Biochemist: The site on ferrous iron transport protein A, from a Candidatus Woesearchaeota archaeon, mixes greasy helix side chains with a strand's backbone and charged neighbors. How does a nanobody cover the nonpolar surface while satisfying the polar groups?

Target: MLLSDTTSSEKVKLVEIKDRSLKIHLLKLGIQEGDVVTISHKVSHGPFILQHKSQEIALGSKNLSQIEVRHYSN

Starting nanobody: QVQLVESGGGLVQVGGSLRLSCVVSGSFSDNSGMGWYRQAPGKRREMVADIYYFGEEDYAGSVKGRFTISRDNAKKTSYLQMNNVKPEDTGVYYCRLLLRSEYWGQGTQVTVSS

Backbone model:
């Protein structure tokens, strides 16, 4: 499923980062395919915030469509 | 700690232009998004513009085409360029970091005179 399909405070595994520039930038932050992240977003008009370890990254709708994820149950 | 300081507010004539600045200091990730919100007397604080990690911009419908958000990561500064201002743009303008925790500045007053 796409990252945009997630609900607030949801853990997901990053399956594929489709945009190469996005993938490279996230890798520089220590984030890559296979990682587990927490997704937080505000209701309507709010950004999606990707949390990984101590980092919080605000993502817009264009970036959300480039990231494929799956639900993570530990 | 994170501090945000807005500046550039003041009196501007209808149809005029004004540029607001927000400098962020303290410990924070350079990857944070930044945004501008405003509050008129007796109204709720409303979103004006956001700029996200990869430079995607989002605007309130009432300001689209007139206002432009930008950022300079080297200076840890966000800008709001206000063009063709209208009386309804009057209010206190706040900047924020787009994080789960809310970090706001003290605000800068913009008054649009006819």
């Amino acid at each position: 499923m796409l990252l945009s399909d997630t609900t607030s405070s949801e853990k997901v595994k990053l399956v594929e980062i489709k945009d190469r520039s996005l993938k490279i930038h996230l890798l520089k932050l220590g984030i890559q395919e296979g990682d587990v992240v927490t997704i937080s977003h505000k209701v309507s008009h709010g950004p999606f915030i990707l949390q990984h370890k101590s980092q919080e990254i605000a993502l817009g709708s264009k970036n959300l469509s480039q990231i494929e994820v799956r639900h993570y149950s530990n | 700690q994170v501090q945000l300081v807005e500046s550039g507010g003041g009196l501007v004539q209808v149809g005029g232009s004004l540029r607001l600045s927000c400098v962020v200091s303290g410990s924070f990730s350079d990857n944070s998004g930044m945004g501008w919100y405003r509050q008129a007397p007796g109204k709720r604080r409303e979103m004006v513009a956001d700029i996200y990690y990869f430079g995607e911009e989002d605007y309130a419908g009432s300001v689209k085409g007139r206002f432009t958000i930008s950022r300079d990561n080297a200076k840890k500064t966000s800008y709001l360029q206000m063009n063709n201002v209208k009386p309804e743009d009057t209010g206190v303008y706040y900047c924020r970091l787009l994080l789960r925790s809310e970090y706001w500045g003290q605000g800068t007053q913009v008054t649009v005179s006819s």

Structural biologist: It starts with CDR2 against the target's helices, CDR1 beside them, and CDR3 over the strands. Numbering is sequential along each chain, not an antibody scheme. All structures and binding effects here are model predictions, not experimental findings.

Biochemist: What does L98R/R100N do in CDR3?

Structural biologist: It scores level with the starting design, which we keep. Binder residue 98 trades target A58 for K42, a like charge, while still touching P47. N100 keeps the backbone hydrogen bond to target E56 but gives up arginine's contacts with S40, I49 and Q51. Those may be dispensable, or the substitutions may offset each other.

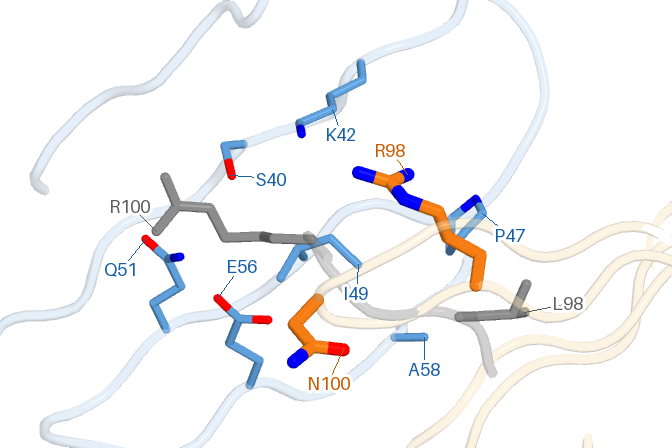
L98R/R100N near target K42, P47 and E56, with old side chains gray, new ones orange and target residues blue. Each close-up shows one of several predicted models, with close polar atoms joined by dashes; the text counts only contacts that most of the models share.

Biochemist: And F54Y/L99Y, in CDR2 and CDR3?

Structural biologist: That scores below the start. Originally, binder F54 lies against target L22, H25 and N63, and binder L99 against target E56. The variant has no reliable predicted placement, so I cannot single out either tyrosine.

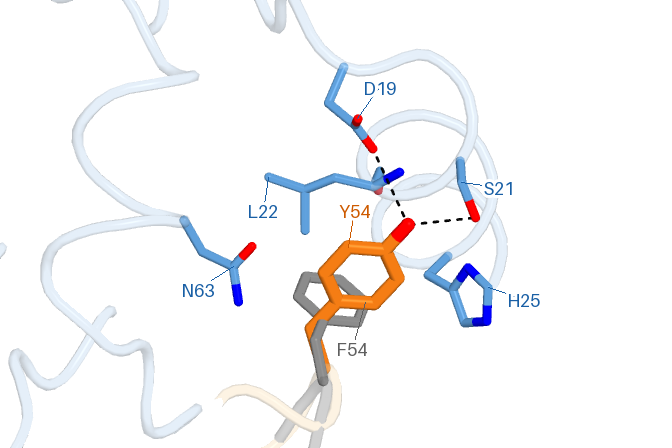
F54Y with target L22, H25 and N63.

Biochemist: What about Y52W/R100F?

Structural biologist: The pair also scores below the start. Tryptophan enlarges the CDR2 ring resting on target P47, L59 and G60, while phenylalanine cannot make arginine's hydrogen bond to target Q51. Either could matter, but the docking is too uncertain to tell.

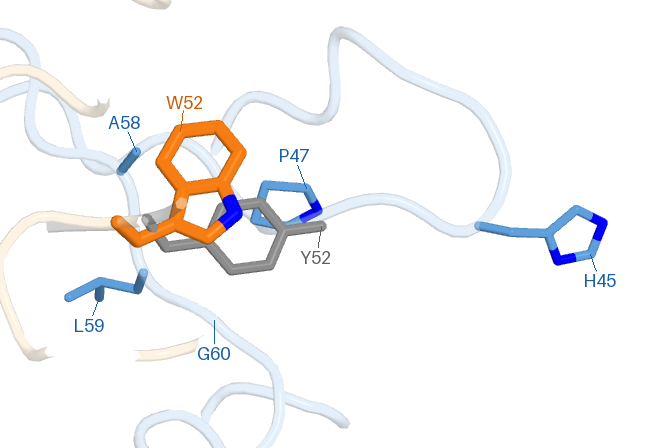
Y52W beside target P47, L59 and G60.

Biochemist: Suppose the binder's own E56, in CDR2, takes E56N.

Structural biologist: Alone, it scores below the start. The glutamate hydrogen-bonds to the backbone of target S61 and K62, at the beginning of a helix, where exposed amide groups welcome a negative charge. Shorter, neutral asparagine probably serves them less well, though its position is unresolved.

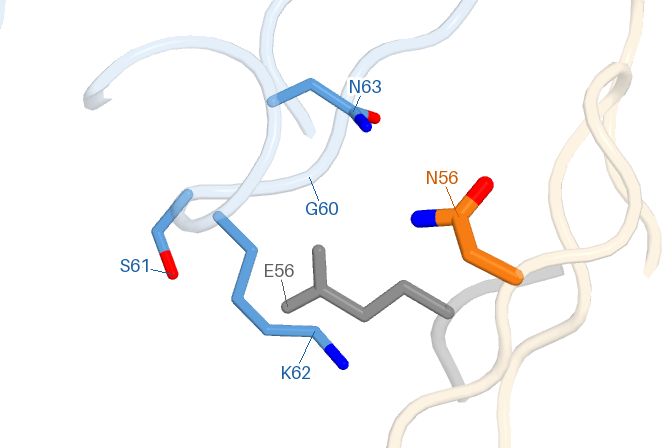
E56N near target G60, S61, K62 and N63.

Biochemist: What happens with F54L?

Structural biologist: It scores far above the start and becomes the best design so far. Leucine touches only target H25, where phenylalanine also reached L22 and N63. However, neighboring binder Y53 gains packing against target L26 and L59, plus a hydrogen bond to the H25 backbone. I infer that the smaller side chain lets its neighbor settle in.

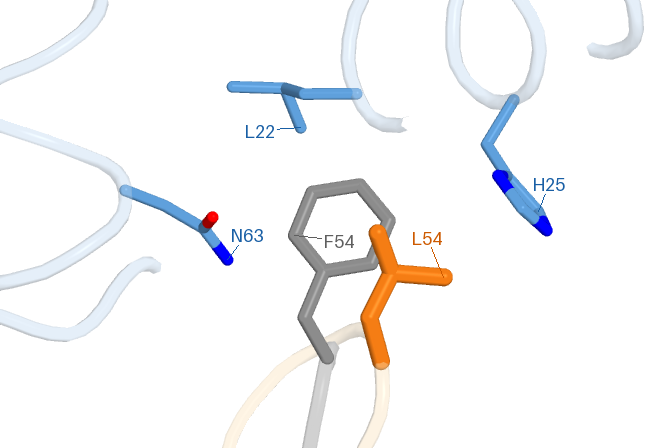
F54L beside target L22, H25 and N63.

Biochemist: With that leucine carried forward, how does R100Y fare?

Structural biologist: It scores below the best design so far. Arginine lay across target S40, I49, Q51 and E56, whereas tyrosine finds no lasting partner. Binder Y53 also loses its new contacts with target H25 and L26, suggesting that the disturbance spreads beyond CDR3.

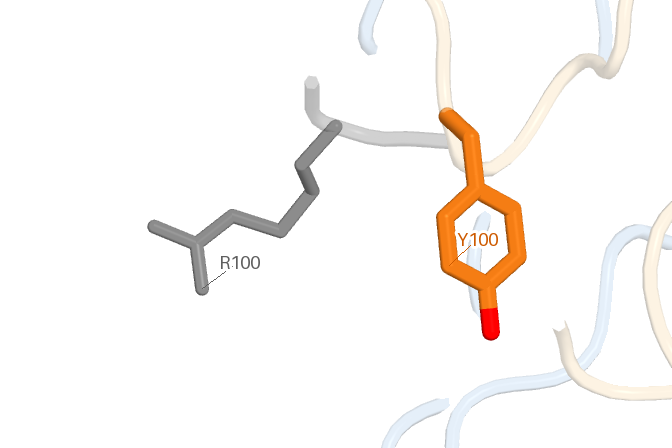
R100Y, with the old binder laid onto the new pose and no target residue close enough to draw.

Biochemist: And L99F, next door?

Structural biologist: This variant scores below the best design so far, too. Phenylalanine touches target E56 as leucine did, but binder R100 loses its packing on target Q51 and E56 and its backbone hydrogen bond to the latter. The larger ring may push its neighbor out of position.

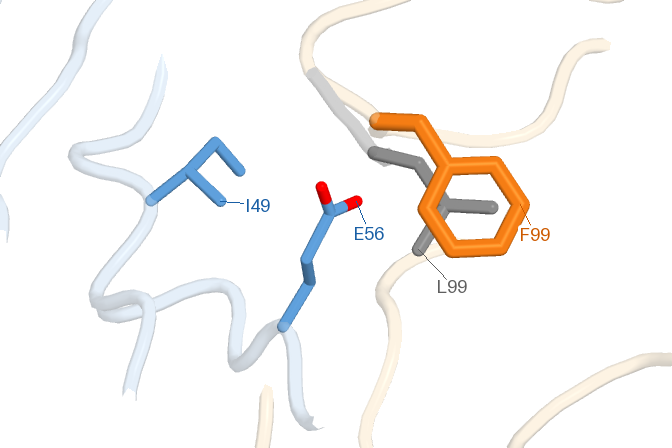
L99F with target I49 and E56.

Biochemist: What if Y52G removes that CDR2 side chain altogether?

Structural biologist: The result scores far below the best design so far. The tyrosine covered target P47, A58, L59 and G60, a shallow surface suited to a flat ring. Glycine offers no such cover and adds flexibility, which may be why no dependable binding arrangement emerges.

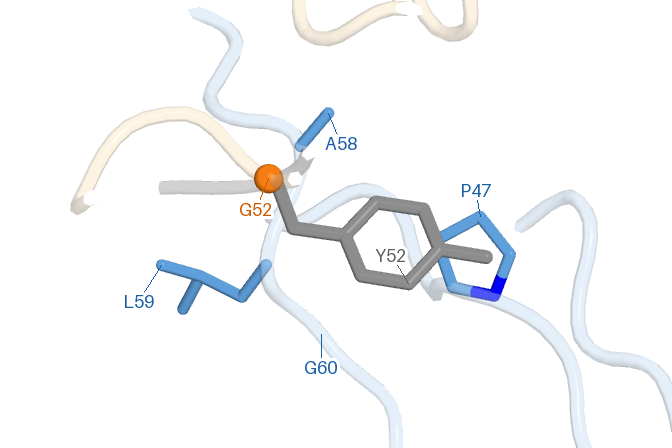
Y52G near target P47, A58, L59 and G60.

Biochemist: How about N31Y/E102Q, in CDR1 and CDR3?

Structural biologist: Together they score below the best design so far. Tyrosine merely keeps asparagine's contact with target L29, while glutamine gives up the salt bridge from binder E102 to target K42. Binder Y53 also trades packing on target L26 for H25. Losing the charge pair is a plausible cost, but it is not isolated.

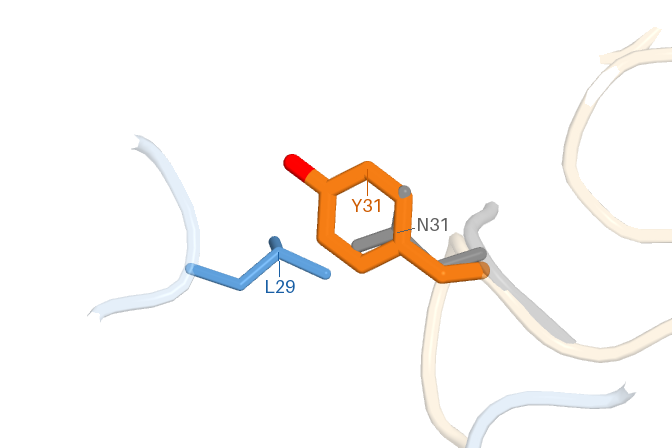
N31Y beside target L29.

Biochemist: What comes of Y53F/G55D in CDR2?

Structural biologist: It scores above the F54L design, so both substitutions enter the best design so far. Without the hydroxyl, binder residue 53 loses its hydrogen bond to the target H25 backbone. It keeps target L26, L29, I57 and L59 and its backbone pairing with A58, and adds packing on L22 and H25 and a backbone hydrogen bond to N63. A nonpolar ring plausibly suits this leucine-rich pocket. Binder D55, like the glycine before it, makes no persistent contact, but could contribute indirectly.

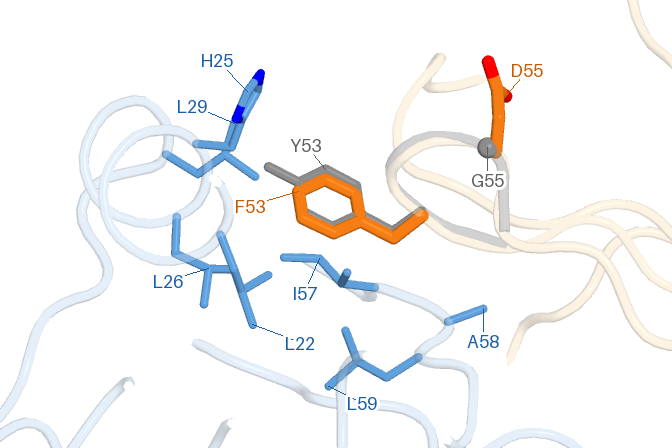
Y53F/G55D with target L22, H25, L26, L29, I57 and L59.

Biochemist: From there, what does L54Y/E102Q do?

Structural biologist: That combination scores far below the best design so far. Tyrosine keeps target H25 but leaves L22 for S21, forming a hydrogen bond there. Glutamine only grazes target K42, so the salt bridge goes. A poorer fit for rings at binder position 54 would agree with the earlier variants, although the lost charge may share the cost.

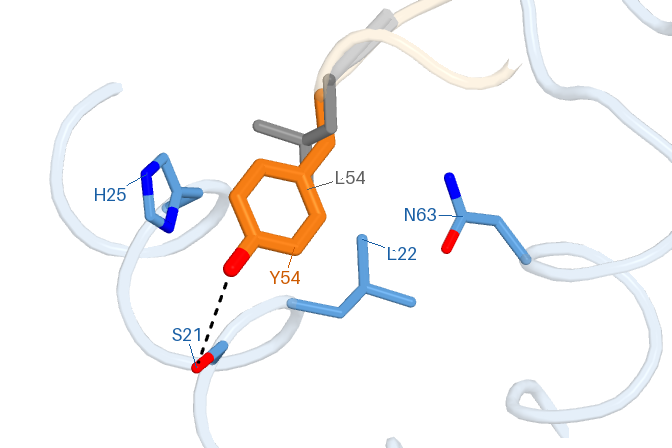
L54Y near target S21, L22 and H25.

Biochemist: And adding a methyl group in CDR1, with G33A?

Structural biologist: G33A scores above the best design so far and takes its place. Glycine hardly reached target A58, whereas alanine rests against P47. Binder N31 moves from target L29 to I57 and pairs its backbone with A58, and binder L99 also gains I57. Binder Y52 lets go of target A58, and binder F53 of H25. The methyl seems to fill a small gap and seat the binder against the strand.

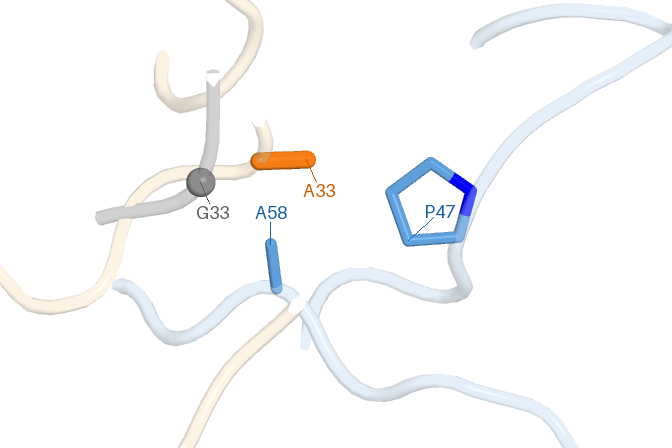
G33A beside target P47 and A58.

Biochemist: Keeping that alanine, what about L99D?

Structural biologist: Aspartate there scores far below the best design so far. Leucine lay against target E56, I57 and A58. Its replacement loses that packing and brings a negative charge close to target E56, so repulsion probably compounds the loss of nonpolar contact.

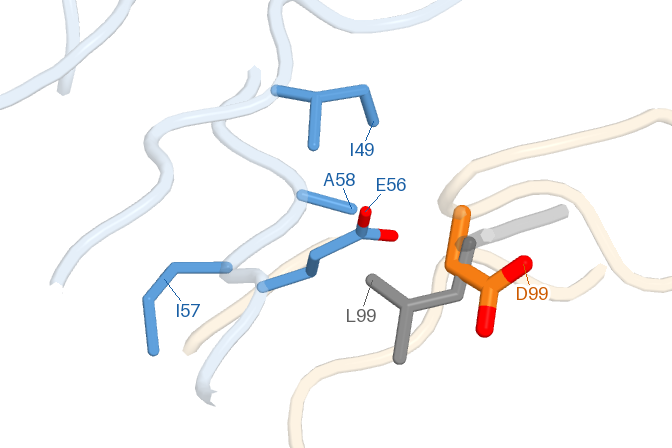
L99D with target E56, I57 and A58.

Biochemist: How does Y52K compare?

Structural biologist: It scores below the best design so far. Lysine still reaches target P47 and G60 but misses L59. Binder R100 gains a salt bridge to target E56, which evidently is not enough. A flexible chain probably covers this patch less well than a ring.

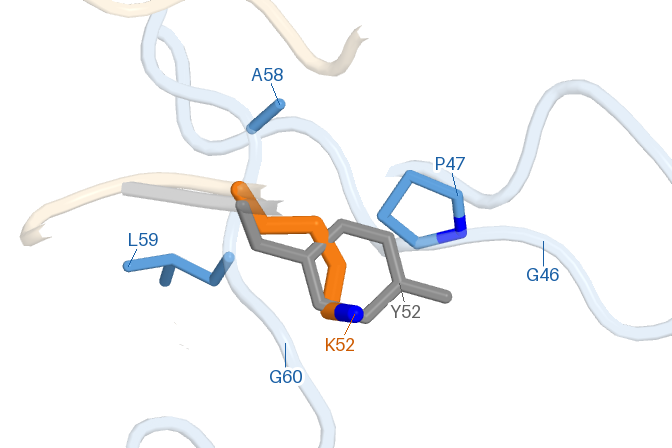
Y52K near target P47, L59 and G60.

Biochemist: What is the effect of N31I?

Structural biologist: The variant scores far below the best design so far. Isoleucine preserves both the packing on target I57 and the backbone pairing with A58, so local contacts do not explain it. In CDR3, binder L99 loses target E56 and I57, and binder R100 swaps its backbone hydrogen bond with target E56 for a bond to the S54 backbone. The branched side chain may shift how the loops sit.

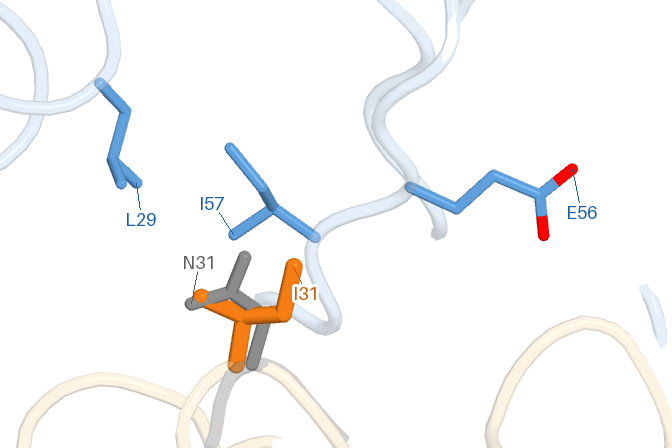
N31I beside target L29, E56 and I57.

Biochemist: And F53L/L98I?

Structural biologist: These two score below the best design so far. Binder L53 keeps the backbone hydrogen bonds and touches target H25, but loses L22, L26 and L29. Binder I98 contacts target P47 just as leucine did. An underfilled pocket is the likelier cause, though neither substitution appears alone.

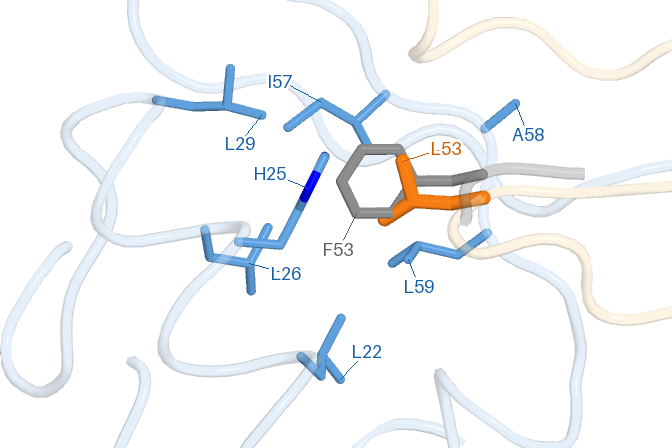
F53L with target L22, H25, L26, L29, I57 and L59.

Biochemist: Which design comes out best overall?

Structural biologist: The one carrying G33A/Y53F/F54L/G55D. It scores far above the start, and its interface is predicted with confidence.

Final nanobody: QVQLVESGGGLVQVGGSLRLSCVVSGSFSDNSAMGWYRQAPGKRREMVADIYFLDEEDYAGSVKGRFTISRDNAKKTSYLQMNNVKPEDTGVYYCRLLLRSEYWGQGTQVTVSS

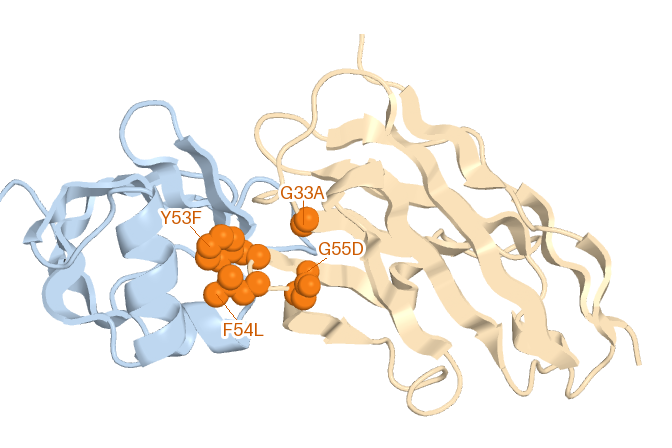
The whole final complex, with the target pale blue, the binder pale orange and side chains that differ from the start as orange spheres.

Biochemist: So what does this target want from a binder?

Structural biologist: The predictions favor an interface centered on CDR2. Binder F53, which arrives together with D55, fills the pocket of target L22, L26, L29, I57 and L59, with leucine preferred to a ring beside it at 54. Binder Y52 and the small A33 cover target P47, and the binder's E56 caps the helix beginning at target S61. Binder N31 and F53 pair their backbones with target A58. In CDR3, the predictions favor leucine at 99 and a polar residue at 100, where arginine works and asparagine is tolerated alongside L98R. Keeping binder E102 for target K42 looks prudent, though its effect is never isolated.

They disfavor rings at binder positions 99 and 100, an acid at 99 facing target E56, glycine or lysine at 52, asparagine at 56, and isoleucine at 31.